Q: How does a small protein hold a surface that mixes oily side chains with amides, acids and exposed backbone? It has to cover the greasy parts without burying polar groups unpartnered. That is the problem on this phage protein from Ligilactobacillus.

The target sequence: MAYEIKLLIDGEKKTYVRNEPPMLIDMTNAMKYQAHQIKMYNKKDGLTDKDLDQQQKDFAMIASSFWHKQFSEKAFIAGADQESMDVLYKVIGDSLGTSDDEEQSADKSDDGKADRESARTN

The starting 89-residue minibinder: SLTYKERVRIIIEKLKEAYENMPEDSSDQARGIMEKLIEKMEAIYAEDDKEERKALRKEAKQHVNENMGLILYVLGSKEAMRELNSLTN

Backbone model:
Amino acid sequence: MAYEIKLLIDGEKKTYVRNEPPMLIDMTNAMKYQAHQIKMYNKKDGLTDKDLDQQQKDFAMIASSFWHKQFSEKAFIAGADQESMDVLYKVIGDSLGTSDDEEQSADKSDDGKADRESARTN
Amino acid sequence: SLTYKERVRIIIEKLKEAYENMPEDSSDQARGIMEKLIEKMEAIYAEDDKEERKALRKEAKQHVNENMGLILYVLGSKEAMRELNSLTN
């Protein structure tokens, strides 16, 4: 179970690898992010620039820590794209214990296409 | 075992129940996050075309990913959250 993340650094995509599952510190960091998000959304005025800065900081803290500080938080913020964020979302989900360990779409299960055609004509 | 469509129906009903149980003083933004999620899951439930449903699942997955903390908190169940992640994957 390896996690690979790519960051744009000095004009090149660099790949960083973590081979271990989330550990206690990764779980704690994900829970801190969750707490910040809950607080942010409980505000009546909507998201502020400060809230968005906090969220960015949380992502960078989680990523840098998870990949054993192979890159700084600043490097993550500067170099992460949507593909990088998709990997980080998986890390956060795994750290919170809410990921589906089977990456396969449930739509591809025993009743995927055949079930879709039969059930949907009703 | 349950079909994909039946599993989506069950999660929609859980999301609606969780939405109705949100504190009355929940922000409009928190309610909007949950309302949009329910809307996206209803669209998945209603879509018969596999390729269109796949695109709808990607949109729902992005919304779930961006709001994972709030959605888990409102659902109050890791098991329900795992099922939601499975259905949008």

A: Every structure and outcome here is computed, and none is measured. The binder's helix 3 lies against the target's Gln34, Gln37, Tyr41 and Tyr89, while helix 4 meets the target loop around Thr98. Each step makes one binder mutation in the incumbent, the best design so far.

Q: Leu70, in helix 3, packs against target Tyr41, and its backbone hydrogen bonds to target Gln37. Is Leu70 to Ile a predicted improvement in binding?

A: No, a regression. Ile70 keeps the hydrogen bond but rests on target Ile38 instead. Branching nearer the backbone probably costs it the reach to the aromatic ring.

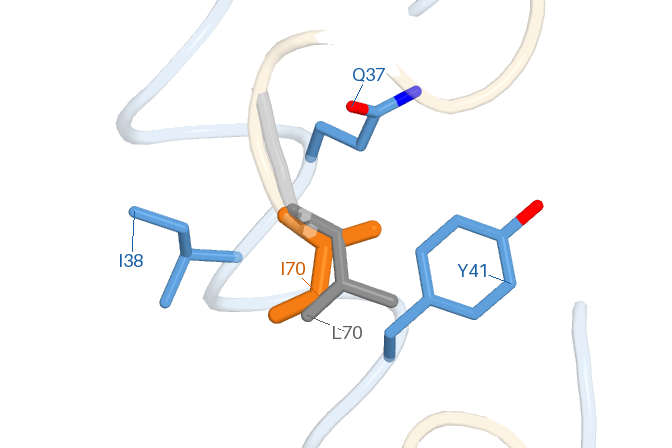
Leu70 to Ile beside target Gln37, Ile38 and Tyr41, with the old side chain gray, the new one orange and the target blue. Dashes in these pictures mark polar contacts in a single prediction; the text goes by what most predictions agree on, which may be fewer bonds.

Q: Met68, in the same helix, lies on target Tyr89, Ile92 and Gly93. What is the expected affinity change for Met68 to Ile?

A: A predicted increase, so Ile68 enters the incumbent. It trades those contacts for target Leu96, and binder Lys78 leaves target Thr98. A compact, stiffer hydrophobe may settle here more readily than flexible methionine.

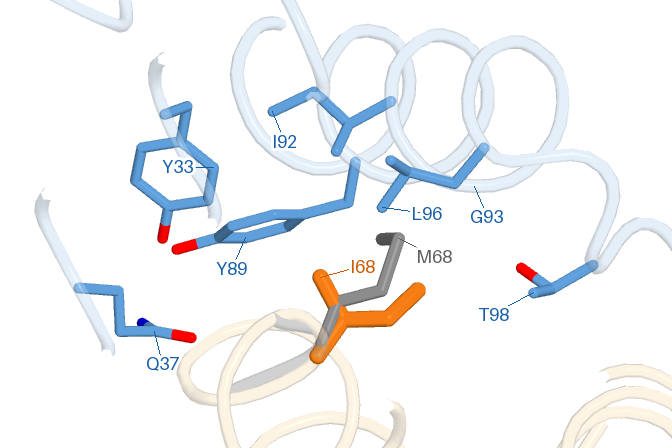
Met68 to Ile among target Tyr89, Ile92, Gly93 and Leu96.

Q: Arg53, in helix 3, now forms a salt bridge with target Asp115. Tell me what Arg53 to Asn does to modelled affinity.

A: It leaves it about unchanged, and Arg53 stays. Asn53 finds no lasting partner. The bridge is probably worth little, since the target's highly charged tail may be mobile and well solvated.

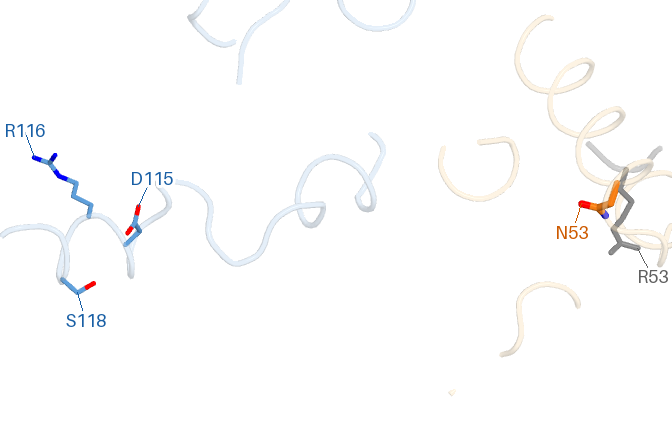
Arg53 to Asn near target Asp115, Arg116 and Ser118.

Q: Arg82, in helix 4, hydrogen bonds to the backbone of target Gly97 and leans on target Thr98. Predict the outcome of Arg82 to Lys on complex formation.

A: It is predicted to be disfavoured. Lys82 still touches Thr98, but the hydrogen bond is gone. With the charge conserved, the likely loss is the reach and geometry of arginine's guanidinium group.

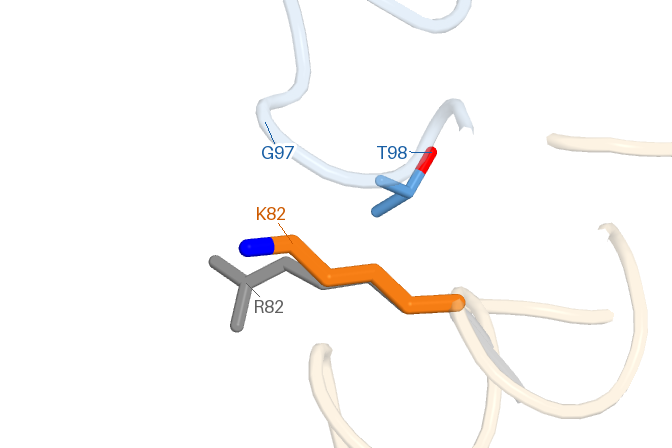
Arg82 to Lys by target Gly97 and Thr98, with the old binder overlaid on the new pose.

Q: One turn along, Asn85 hydrogen bonds to the backbone of target Thr98. Does Asn85 to Thr improve predicted binding?

A: No, it is a regression. Thr85 makes the same bond, and binder Ser86 gains contact with target Asp100, so the contacts don't explain the drop. Threonine's branch may sit awkwardly in this helix.

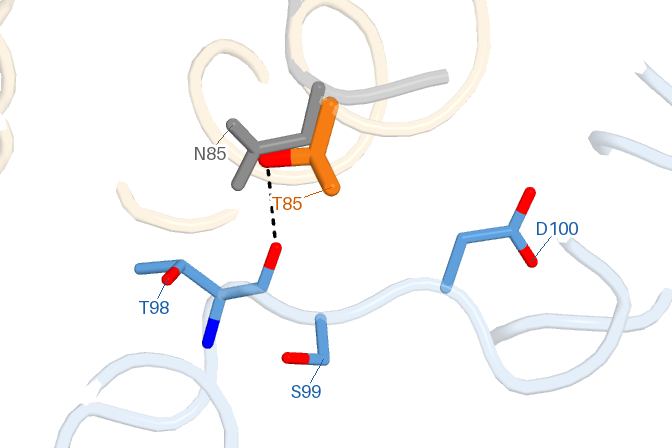
Asn85 to Thr beside target Thr98, Ser99 and Asp100.

Q: Asn67, in helix 3, hydrogen bonds to target Tyr41. What affinity change is expected for Asn67 to Ala?

A: An increase is expected, and Ala67 is carried forward. It only grazes target Gln37 and Tyr41, while binder Arg53 picks up target Asp107. Alanine suits a helix better than asparagine, and the lost bond may never have repaid the cost of stripping water from the amide.

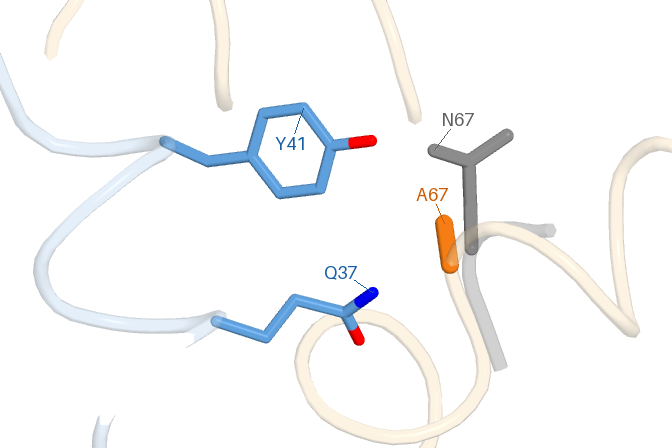
Asn67 to Ala near target Gln37 and Tyr41.

Q: In this incumbent, Ile68 only brushes target Gln37, Ile92, Gly93, Leu96 and Thr98. Tell me what Ile68 to Val does to computed affinity.

A: It lowers it. Val68 packs against target Leu96, but binder Leu72 loses that residue, and binder Arg53 loses target Asp107. With methionine and valine both behind isoleucine, the position seems to need a compact shape with enough bulk.

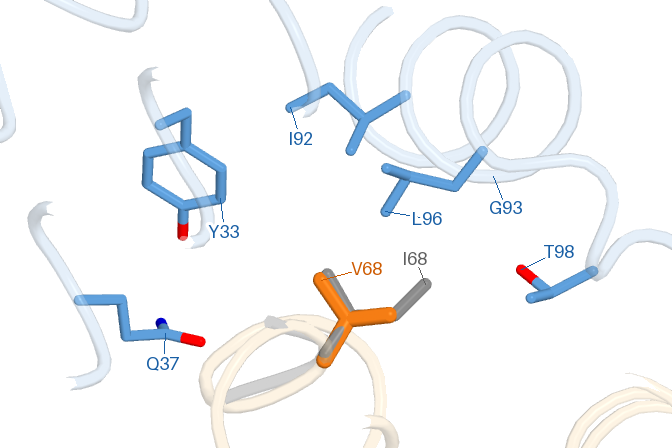
Ile68 to Val among target Ile92, Gly93, Leu96 and Thr98.

Q: Its neighbour Gly69 makes backbone hydrogen bonds to target Gln34 and Gln37. Predict how Gly69 to Leu affects complex formation.

A: It is predicted to be strongly disfavoured. No reliable docked arrangement emerges, so there are no new contacts to trust. Glycine probably lets the helix approach the glutamines so closely that leucine has no room.

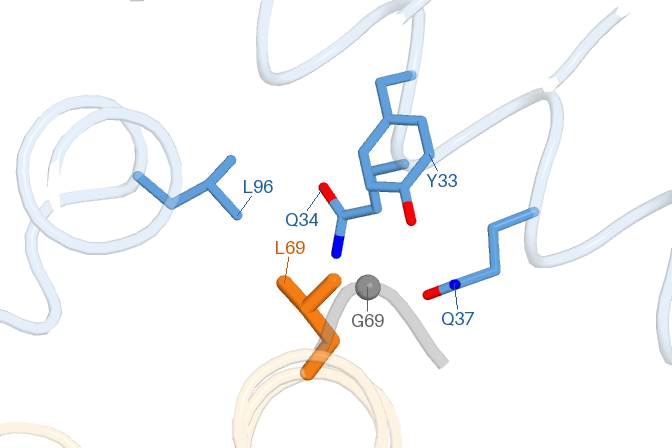
Gly69 to Leu, overlaid on the earlier design's pose, by target Tyr33, Gln34, Gln37 and Leu96.

Q: Does Gly69 to His, which puts a polar ring by those same glutamines, represent a predicted improvement?

A: No, a large regression, again with an uncertain pose. Greasy and polar replacements both fare badly, which points to size as the obstacle. Gly69 stays.

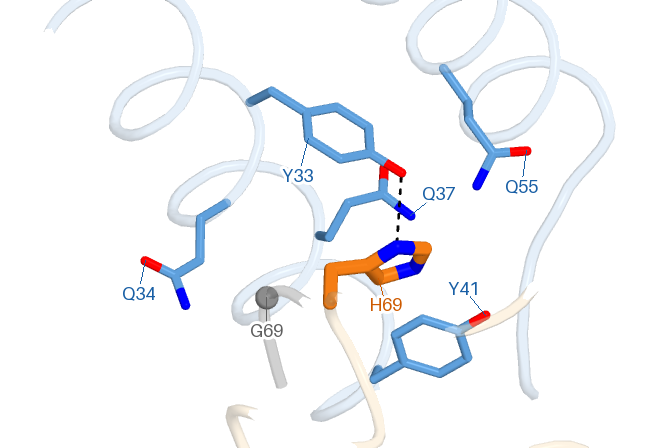
Gly69 to His near target Tyr33, Gln34, Gln37 and Tyr41.

Q: Lys50, early in helix 3, rests against target Asp111. What is the expected affinity change for Lys50 to Gly?

A: None to speak of in the prediction, so the incumbent stands. Gly50 has no steady partner, and binder Tyr4 and Arg53 lose packing around target Ala106 and Asp107. These tail contacts appear dispensable.

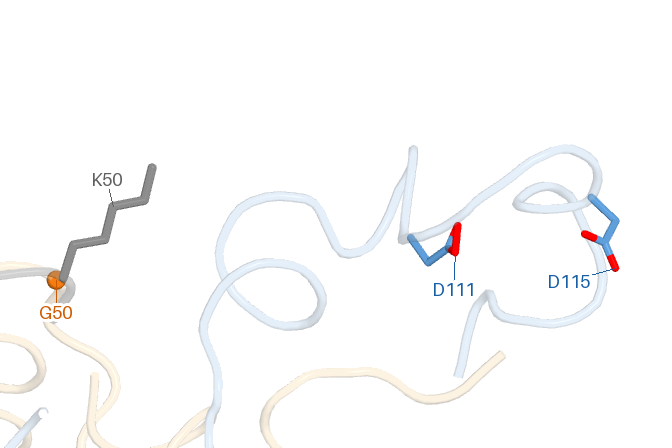
Lys50 to Gly near target Asp111 and Asp115.

Q: Lys5, in helix 1, just skims target Asp110. Tell me what Lys5 to Arg does to predicted affinity.

A: It leaves it much the same, and Lys5 remains. Arg5 holds nothing consistently, and binder Arg57 slips off target Asp107. Exchanging one cation for another at the rim probably matters little.

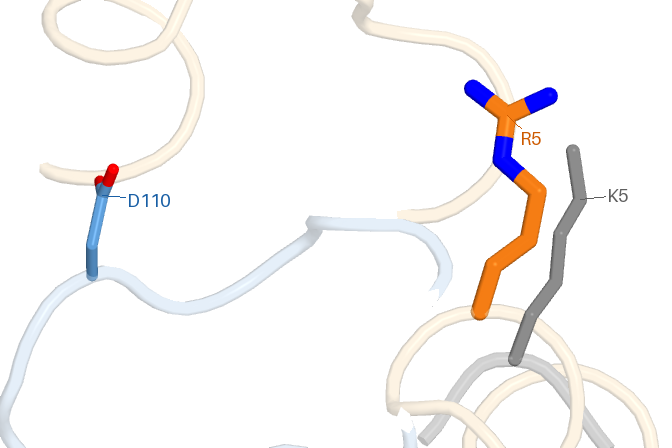
Lys5 to Arg near target Asp110.

Q: Asn85 currently bonds to the backbone of target Thr98 and also touches target Asp100. Predict the outcome of Asn85 to Met on complex formation.

A: It is predicted to be heavily disfavoured. Met85 lies against Thr98 without the hydrogen bond, and binder Tyr4 and Arg53 lose tail contacts. A long, oily side chain is plausibly a poor neighbour for exposed backbone and an acid.

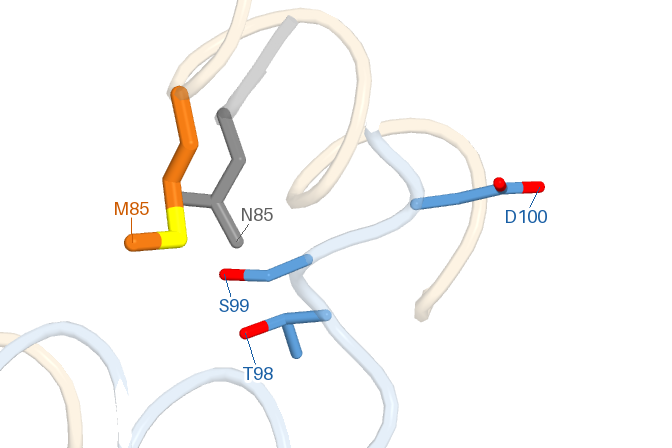
Asn85 to Met beside target Thr98, Ser99 and Asp100.

Q: Ser27, in the loop before helix 2, hydrogen bonds to the backbone of target Tyr41 and touches target Asn42. Is Ser27 to Gly an improvement in modelled binding?

A: Yes, an improvement, and Gly27 joins the incumbent. Its backbone bonds to Asn42, and binder Leu70 gains packing on target Ile38, although binder Tyr4 and Arg53 let go of target Asp107. Glycine's freedom may let the loop sit more snugly at the end of the target helix.

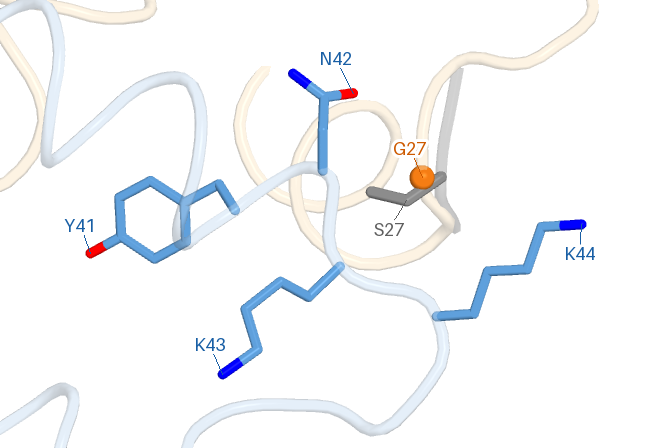
Ser27 to Gly by target Tyr41, Asn42, Lys43 and Lys44.

Q: Arg7, in helix 1, has no persistent contact with the target. What affinity change is expected for Arg7 to Ile?

A: A large predicted decrease, with no dependable pose. Lost contacts can't account for it. Arg7 may support the binder's own fold, but that is a guess.

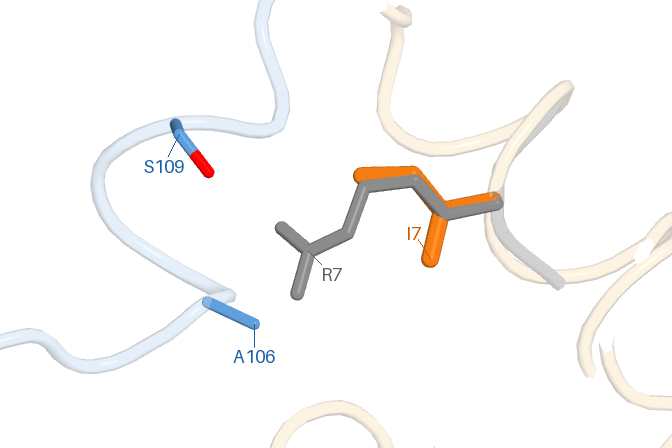
Arg7 to Ile, overlaid on the earlier design's pose, near target Ala106 and Ser109.

Q: Tyr4, in the same helix, lightly touches target Ser109 and Asp110. Tell me what Tyr4 to Arg does to computed affinity.

A: It leaves it essentially unchanged, and the mutation is not kept. Arg4 brushes more of the tail, from target Ser105 to Asp110, but forms no salt bridge. Glancing contact seems to add little.

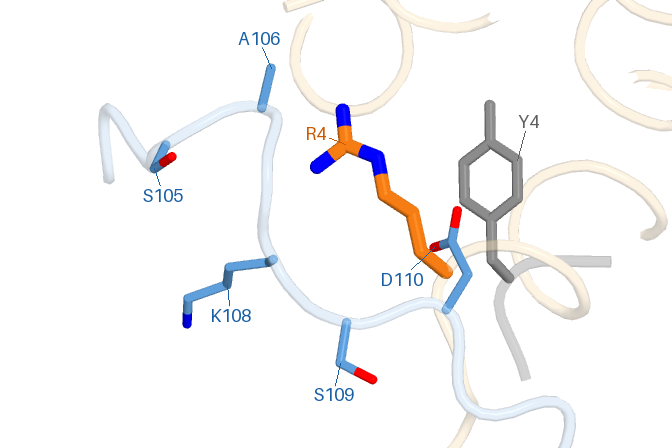
Tyr4 to Arg near target Ser105, Ala106, Lys108, Ser109 and Asp110.

Q: Ser1, at the binder's amino terminus, has no steady target partner. Predict the effect of Ser1 to Ala on complex formation.

A: It is predicted to be unaffected, and Ser1 stays. Ala1 is equally detached, as might be expected at a free chain end.

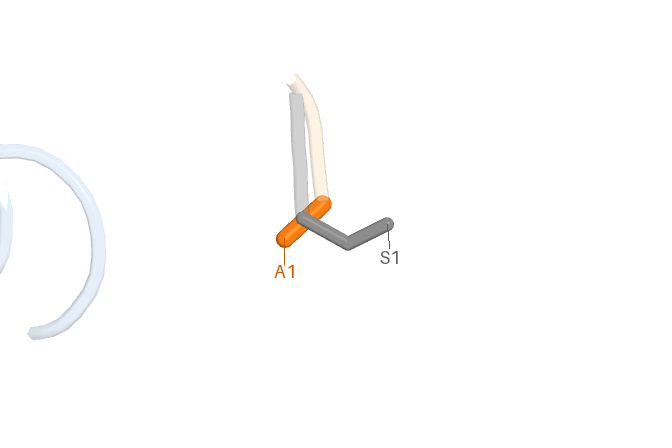
Ser1 to Ala, with the old binder overlaid on the new pose and no target residue close enough to draw.

Q: Asn85 still bonds to the backbone of target Thr98 and contacts target Asp100. Does Asn85 to Ser represent a predicted improvement?

A: No; predicted binding is neither better nor worse, so Asn85 is retained. Ser85 only grazes Thr98, while binder Tyr4 and Arg53 regain target Asp107. Serine gives up the hydrogen bond without a net cost, whereas threonine keeps it and falls behind, so the bond alone is not decisive. A small polar side chain with no branch beside the backbone seems to fit best.

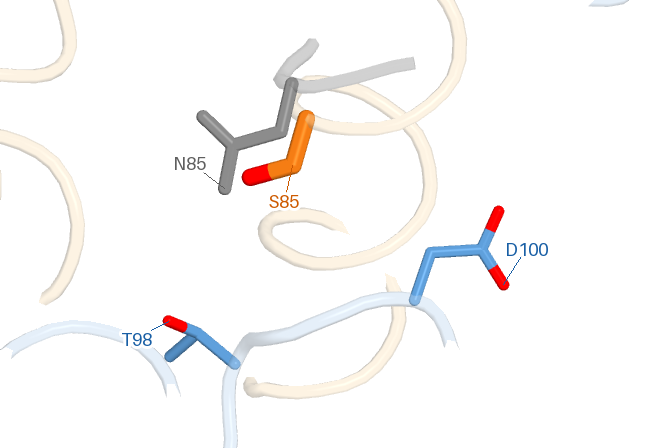
Asn85 to Ser beside target Thr98 and Asp100.

Q: Asn89, at the binder's carboxyl terminus, hydrogen bonds to target Asp100. What is the expected affinity change for Asn89 to Arg?

A: None worth mentioning is predicted, and the incumbent holds. Arg89 does form a salt bridge with Asp100, but water probably competes well for so exposed a pair.

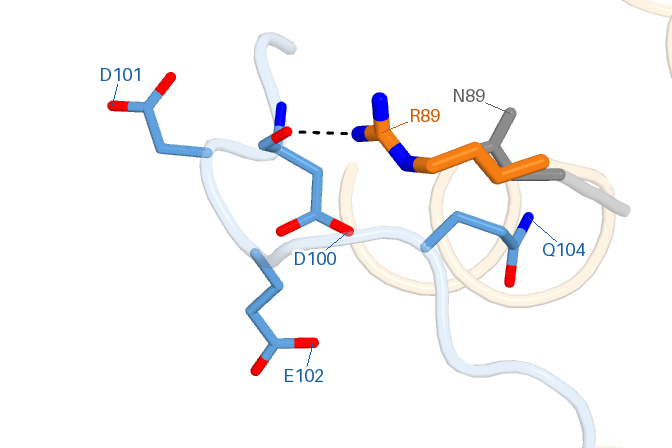
Asn89 to Arg near target Asp100, Asp101, Glu102 and Gln104.

Q: Tyr4 is still in faint contact with target Ser109 and Asp110. Tell me what Tyr4 to Val does to modelled affinity.

A: It leaves it about the same, so Tyr4 stays. Val4 packs against target Ala106, Ser109 and Asp110. Binder Arg7, Arg57 and Ser86 also gain contacts along the tail, while binder Gln29 loses target Leu47. Aromatic, charged and aliphatic residues all perform alike here, suggesting that position 4 carries little.

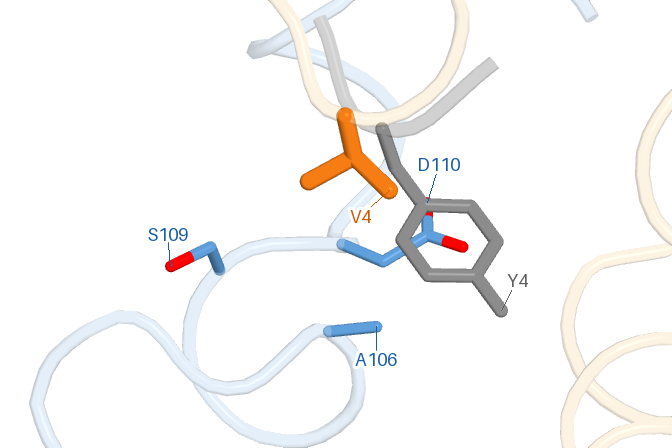
Tyr4 to Val near target Ala106, Ser109 and Asp110.

Q: Which design is best overall?

A: The one combining Met68 to Ile, Asn67 to Ala and Ser27 to Gly. Its predicted binding is far better than the starting design's, and its interface is modelled with confidence.

Its sequence: SLTYKERVRIIIEKLKEAYENMPEDSGDQARGIMEKLIEKMEAIYAEDDKEERKALRKEAKQHVNEAIGLILYVLGSKEAMRELNSLTN

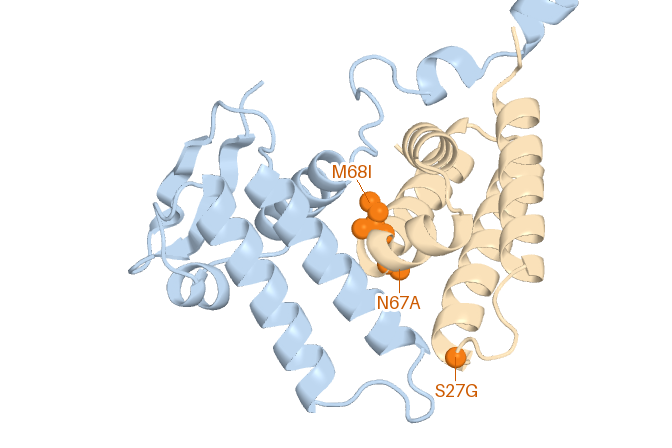
The whole final complex, with the target pale blue, the binder pale orange and the side chains that differ from the start as orange spheres.

Q: What does this target want from a binder?

A: The predictions favour a close fit of helix 3 against the target's Gln34, Gln37, Ile38 and Tyr41. On the binder, that means glycine at 69, leucine at 70, alanine over asparagine at 67, and isoleucine at 68, near target Leu96. Glycine at 27 suits the approach to target Asn42. Binder Gln29, Ala30 and Ile33 also cover target Tyr41, and binder Leu72 and Tyr73 add packing, though no step varies them.

Along the target loop from Gly97 to Asp100, the models prefer arginine at binder position 82 to reach the backbone, and asparagine or serine at 85. They disfavour bulk at 69, threonine or methionine at 85, and isoleucine in place of Arg7, despite its lack of steady contacts. Extra charge pairs or packing along the target's acidic tail bring no predicted gain.